# A nanobody against a DUF493 domain

The binder covered the alanine-rich face of a helix, with charged residues at one end, beside a loop and a strand. This surface belongs to a DUF493 domain-containing protein from a Bacteriovoracaceae bacterium. All structures and binding effects here were computed, and none was measured.

Target: MAYFLYTKSPRIEYPCTWVYKLFGKSQDAIRGAVALIAAGRHYTLKPSRSSRNNRYHCMNLELRVMSDEDRRGLSDALGAHEEILLVL

Starting nanobody: EVQLQESGGGLVQAGGSLRLSCAASGSIDSDLDFGWYRQAPGKQREVVAVILDNGKAFYVDSVKGRFTISRDNAKNTVYLQMNSLKPEDTAVYYCNVQPDDDTTIQEWGKGTLVTVSS

Backbone model:
């Protein structure tokens, strides 16, 4: 039996698998940035749909995050990298 | 399985150059990405450069313009050319494959010590 409360903003239970959506000018640029920032971690990084004009490429970065600090720290580091235009 | 062995370290004066080599046992899959890492005394191991399977290279800011990572798949070797060395580059340097879904074996070698004197 599971007790369950419906909430609009549930607390995140860690560790968990998190997916970041990363936008950049090329897939290789996103790959390089992730390899530097997530060095030593296990992750998957797969392409998503890109714009028809190739102005932006989107990749999904999936990895296990250990805490709010870890999750936000990764988001901040990714967003600060010159090759990453946007992190969602 | 791929085993990696680093070499080429040594003592060099600031401003000098060294070239590190990372030799793989057996054939390197052309689909693998590689990285060079370093660990200074009392610090965590950090990545310094990555080379993708297509040869594109990426660097942390502290080494940009000074270090060049390269690969020669015919020789099963990855290189790190280090120019304009600074005392803060002093560390044990390691190479390794970059992990992904299909690549999980990461045994760190002994590394190669680089000492940069001022």
């Amino acid at each position: 039996m599971a007790y369950f409360l419906y909430t609009k903003s549930p607390r995140i239970e860690y560790p968990c698998t998190w997916v970041y959506k990363l936008f950049g000018k090329s897939q290789d640029a996103i790959r390089g940035a992730v390899a530097l920032i997530a060095a030593g971690r296990h992750y998957t990084l797969k392409p998503s749909r890109s714009s028809r004009n190739n102005r932006y490429h989107c990749m999904n970065l999936e990895l296990r995050v250990m805490s709010d600090e870890d999750r936000r720290g990764l988001s901040d580091a990714l967003g600060a990298h010159e090759e990453i235009l946007l992190v969602l | 399985e791929v085993q990696l062995q680093e070499s080429g370290g040594g003592l060099v004066q600031a401003g000098g150059s060294l070239r590190l080599s990372c030799a793989a046992s057996g054939s390197i899959d052309s689909d693998l990405d590689f990285g060079w890492y370093r660990q200074a005394p009392g610090k965590q191991r950090e990545v310094v450069a990555v080379i993708l399977d297509n040869g594109k290279a990426f660097y942390v800011d502290s080494v940009k313009g000074r270090f060049t990572i390269s690969r020669d798949n015919a020789k099963n070797t990855v290189y790190l050319q280090m120019n304009s060395l600074k005392p803060e580059d002093t560390a044990v340097y390691y190479c390794n494959v970059q992990p992904d879904d299909d690549t999980t074996i990461q045994e760190w070698g002994k590394g190669t010590l680089v000492t940069v004197s001022s």

Numbering is sequential along each chain, with no antibody scheme. Residues belong to the binder unless identified as the target's.

In the starting model, V47, V50, L52 and F58 lay against the target helix. D33 and D53 paired with target R31, N54 and K56 engaged target D28, and K64 paired with target E82.

## Round 1: K56T/D100E/T103N

K56 had formed a salt bridge with target D28, while D100 and T103 in CDR3 had no steady partners. The variant was a much poorer predicted binder, with no reliable placement. Losing the lysine's charge may have contributed, but the replacements could not be separated.

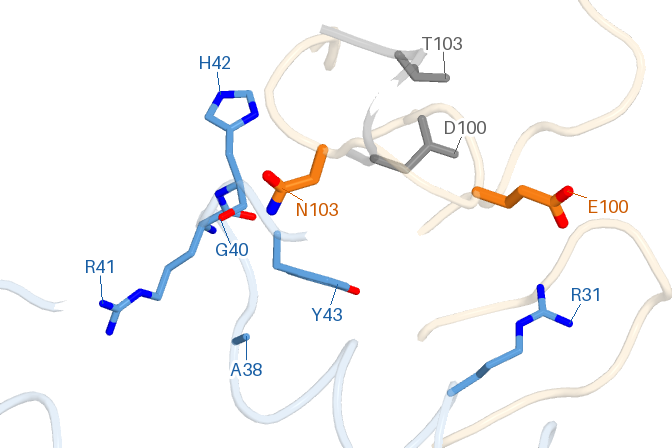
T103N and D100E overlaid on the earlier pose near target R31, H42 and Y43, with old side chains gray, new ones orange and target residues blue. The close-ups each come from a single predicted structure, whose polar contacts are dashed; the text goes by what most predictions agree on, which may be fewer bonds.

## Round 2: D33L/F58T/D100E

D33 in CDR1 had paired with target R31, F58 in CDR2 had covered target A29, G32 and L36, and D100 had been free. The modelled interaction got weaker. L33 met target A35, but T58 reached only target L36, and E100 approached the like charge of target D28. Reduced helix coverage and repulsion were both plausible costs.

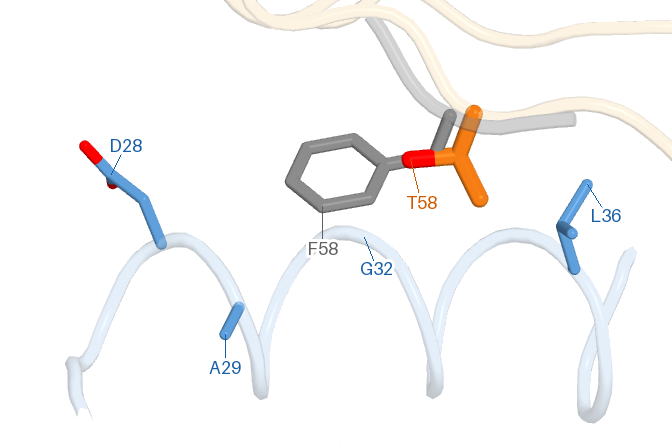
F58T beside target A29, G32 and L36.

## Round 3: F58A/Q98R

F58 had rested on the target helix, and Q98 in CDR3 had grazed target A35. The calculation strongly disfavored the pair and gave no dependable pose. Alanine probably could not fill the space over the helix's small residues.

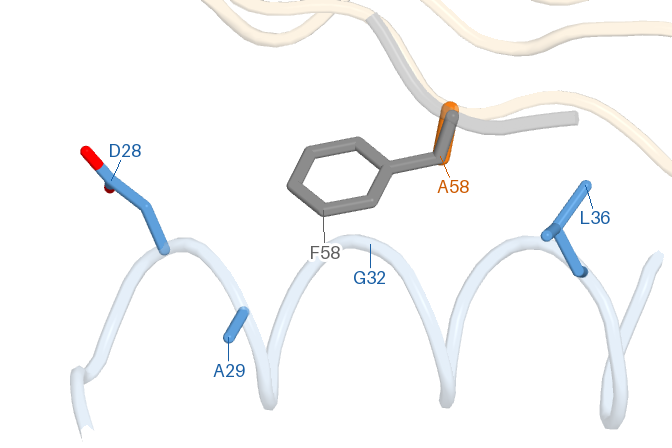
F58A beside target A29, G32 and L36.

## Round 4: D33L/Q98R

These replacements removed D33's salt bridge to target R31 and Q98's faint contact with target A35. The result was a better predicted binder and became the working design.

L33 only brushed target A35, while R98 hydrogen-bonded to target Y43. D100 took over the pairing with target R31, which D53 also gave up, and D101 made a backbone hydrogen bond with target L45. Arginine's reach may have helped seat CDR3, although neither replacement was tested alone.

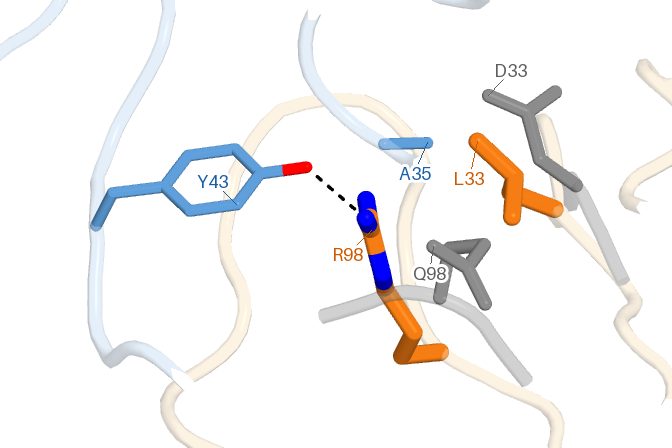
Q98R and D33L near target A35 and Y43, with the old binder overlaid on the new pose.

## Round 5: L52Q/T103A

L52 in CDR2 had leaned on target D28, and T103 now hydrogen-bonded to the backbone of target R41 and Y43. The modelled interaction became much weaker. Q52 bonded to the backbone of target D28, while A103 kept its main-chain bond to target Y43 but lost the others. The D100 and K64 salt bridges also vanished. Removing threonine's hydroxyl may have loosened CDR3.

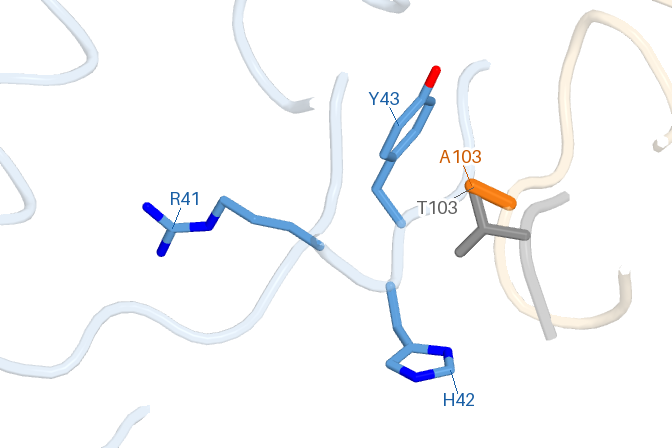
T103A beside target R41, H42 and Y43.

## Round 6: N54Y/F58Y/T103A

N54 had hydrogen-bonded to target D28, F58 had covered the helix, and T103 had held the target loop. This combination was heavily disfavored, and no trustworthy complex emerged. Lost hydrogen bonds or the added bulk of the tyrosines could have been responsible.

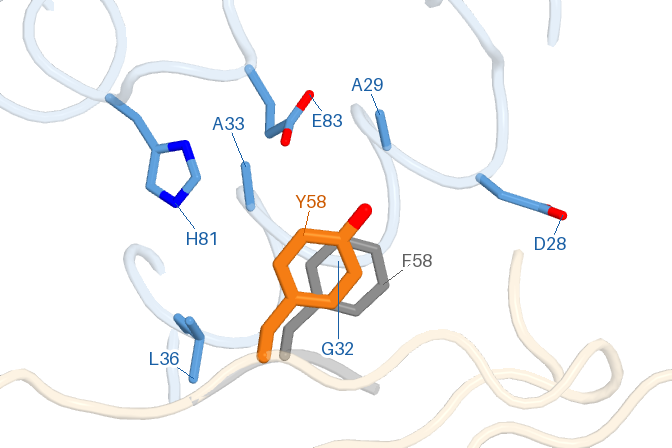
F58Y among target A29, G32, L36 and E83.

## Round 7: F34M/D102T

F34 in CDR1 had no steady target contact, and D102 had skimmed target Y43 and T44. The variant was a poorer predicted binder. Neither new residue engaged the target, and R98 and T103 lost their hydrogen bonds to target Y43. Position 34 usually faces the nanobody core, so methionine may have shifted the loops indirectly.

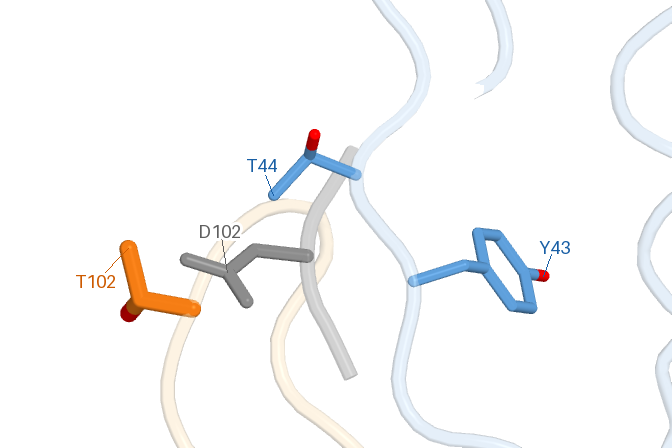
D102T near target Y43 and T44.

## Round 8: N54S/D102T/T103N

N54 had bonded to target D28, D102 had lain at the edge of target Y43 and T44, and T103 had gripped the loop's backbone. The modelled interaction got stronger, and all three replacements joined D33L/Q98R in the working design.

S54 kept the bond to target D28. T102 hydrogen-bonded to the backbone of target Y43 and rested on target T44. N103 preserved the earlier bonds and, along with T104, touched target H42. Small, neutral polar side chains seemed to suit this exposed backbone. Yet D102T and T103N had each appeared in a disfavored variant, so their value may depend on context.

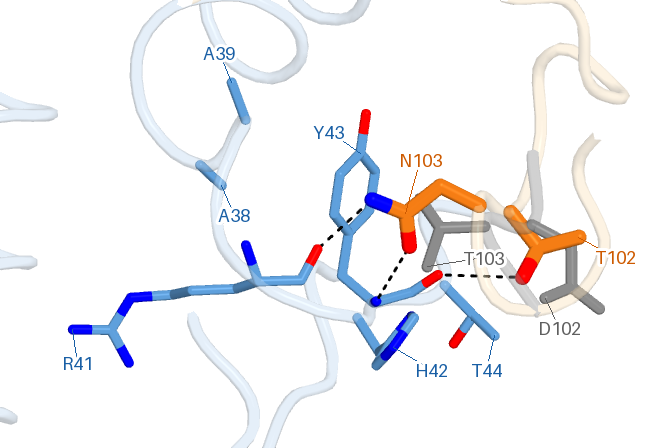
T103N and D102T along target R41, H42, Y43 and T44.

## Round 9: L52H/T102S

L52 had been nestled against target D28 and R31, and T102 against target Y43 and T44. Predicted binding fell sharply, leaving the pose uncertain. Histidine put a polar ring in place of an aliphatic contact, and serine lacked threonine's methyl group. Either could have spoiled the fit.

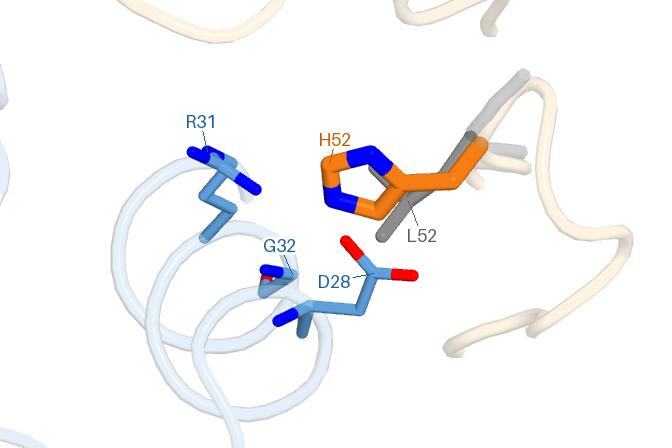
L52H near target D28, R31 and G32.

## Round 10: K56Y/R98Y

K56 had by now only grazed target S26 and D28, whereas R98 bonded to target Y43. The calculation strongly disfavored the variant and could not place it convincingly. Losing arginine's bond was a possible cause, as was removing positive charge near target D28.

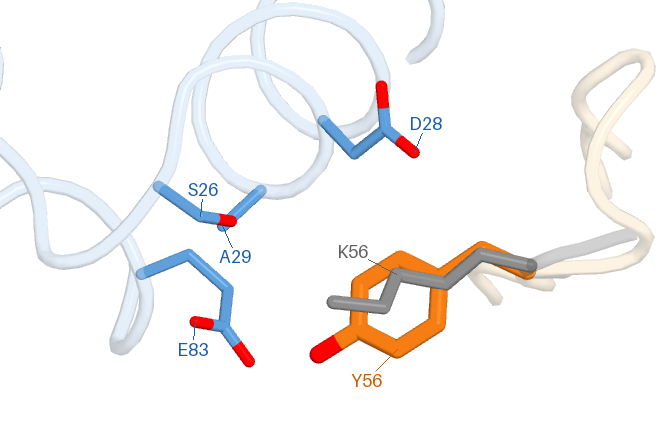
K56Y near target S26, D28 and A29.

## Round 11: L52Y/D100Y/T104S

L52 and D100 had both contacted target R31, the latter through a salt bridge, and T104 had touched target H42. This was a far poorer predicted binder, without a credible pose. The tyrosines may have crowded target R31 while depriving it of its counter-charge.

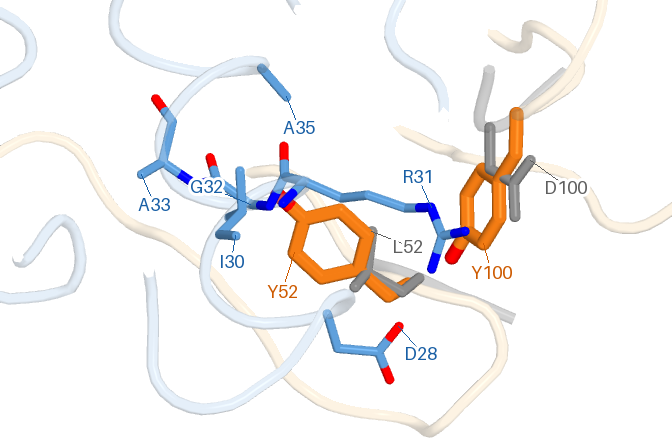
L52Y and D100Y overlaid on the earlier pose near target D28, R31 and A35.

## Round 12: L52N/Y59W/D101I

L52 had sat on target D28 and R31, Y59 had brushed target L36, and D101 had bonded to target L45 through the main chain. The modelled interaction was much weaker, and its geometry unresolved. Isoleucine could in principle keep a backbone bond, so altered loop shape or the loss of leucine's packing were possible explanations.

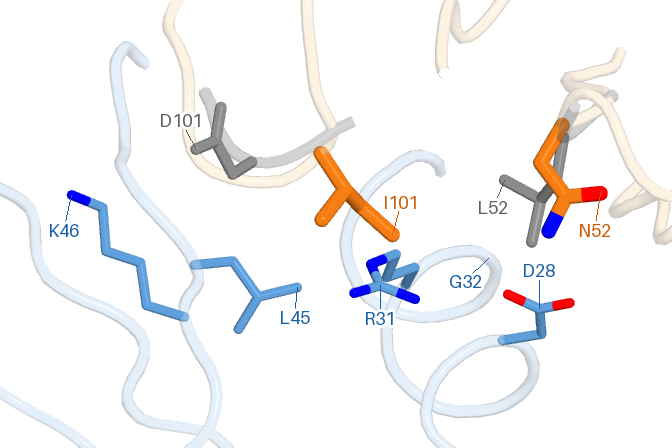
D101I and L52N overlaid on the earlier pose near target D28, R31, L45 and K46.

## Round 13: L52R/S54D

L52 had contacted target D28 and R31, and S54 had hydrogen-bonded to the former. The pair was strongly disfavored, with no settled binding mode. In the earlier pose, arginine would lie near target R31 and aspartate near target D28, suggesting repulsion at both sites.

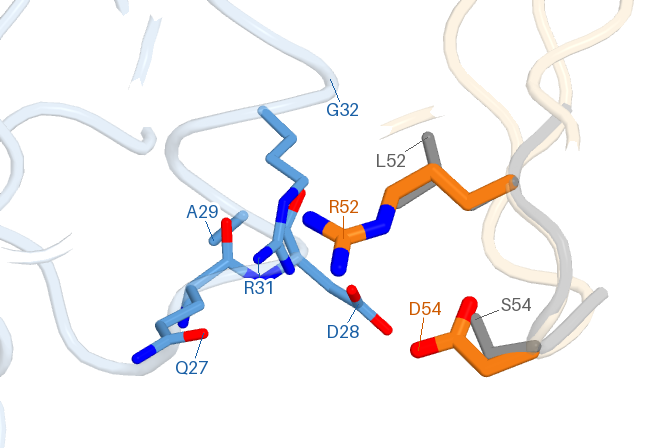
L52R and S54D overlaid on the earlier pose near target D28 and R31.

## Round 14: F58V/D100E/T104R

F58 had spanned target A29, G32 and L36, D100 had paired with target R31, and T104 had rested on target H42. Predicted binding was essentially unchanged, and the working design was retained.

V58 still covered target G32 and L36. E100 lost the salt bridge and approached target D28. R104 lay against target H42 and Y43 and hydrogen-bonded to target T44 and the backbone of target E62, gains that may have offset the losses.

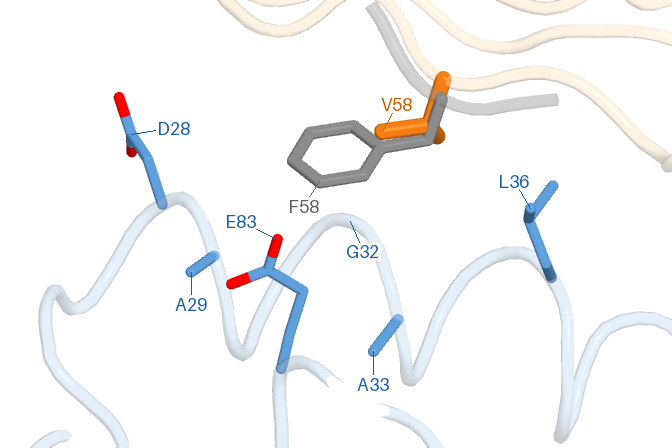
F58V beside target A29, G32 and L36.

## Round 15: F58A/P99D/D100E

F58 had covered the helix, P99 had no steady partner, and D100 had paired with target R31. The variant was a much poorer predicted binder. A58 scarcely reached target G32 and L36, D99 found no partner, and E100 again neared target D28. T102 and N103 lost hydrogen bonds to the backbone of target Y43, perhaps because removing proline relaxed CDR3.

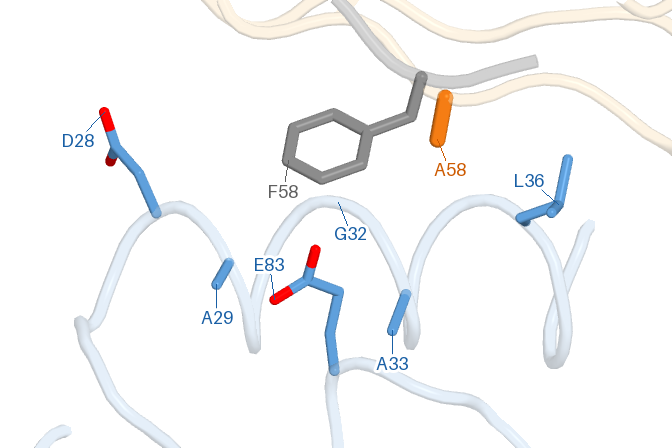
F58A near target A29, G32 and L36.

## Round 16: K56Q/F58W

K56 had lightly touched target S26 and D28, beside F58 on the helix. The modelled interaction weakened greatly. Q56 hydrogen-bonded to target D28, and W58 kept phenylalanine's contacts while reaching target D28 and bonding to target E83. However, S54 lost its bond and L52 left target R31. The larger ring may have displaced CDR2, though the contacts did not explain so large a drop.

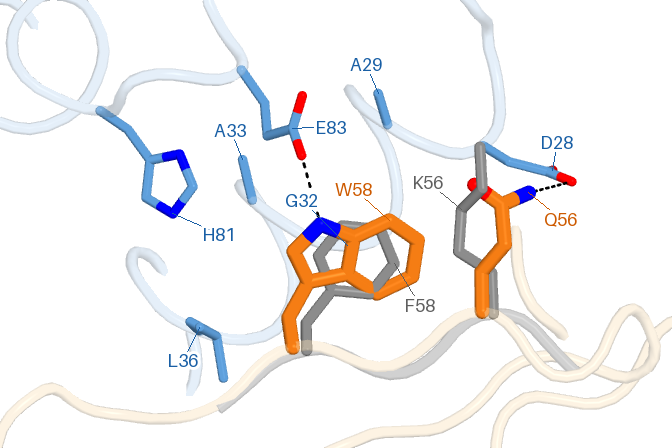
F58W and K56Q near target D28, G32, L36 and E83.

## What this target wants

The best design came from round 8 and carried D33L/N54S/Q98R/D102T/T103N. It was a far better predicted binder than the start, with a confidently modelled interface.

Final nanobody: EVQLQESGGGLVQAGGSLRLSCAASGSIDSDLLFGWYRQAPGKQREVVAVILDSGKAFYVDSVKGRFTISRDNAKNTVYLQMNSLKPEDTAVYYCNVRPDDTNTIQEWGKGTLVTVSS

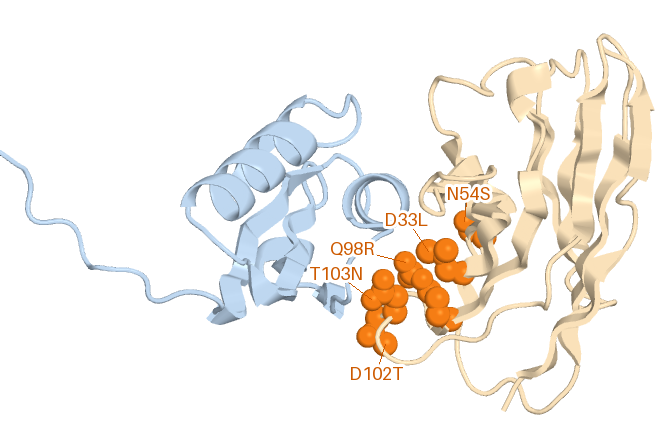
The final complex, with the target pale blue, the binder pale orange and side chains that differ from the start as orange spheres.

The predictions favored a hydrophobic cover for the target helix: L33, V47, V50 and F58 over target A29, G32, A35, L36 and A39. Leucine was preferred at 52, where every polar or aromatic substitute appeared in a strongly disfavored variant. At 58, valine was tolerated alongside R104, whereas variants with alanine, threonine, tyrosine or tryptophan fared worse.

Around that patch, the models favored a small hydrogen-bond donor at 54 for target D28, aspartate at 100 for target R31, and K64 for target E82. In CDR3, they favored R98 reaching target Y43, the D101 backbone meeting target L45, and neutral polar residues at 102 to 104 along target R41 to T44.

The calculations argued against extra negative charge near target D28, added bulk in CDR2, and changes that loosen CDR3 from the target's backbone. Because replacements always came in groups, these preferences remain inferences.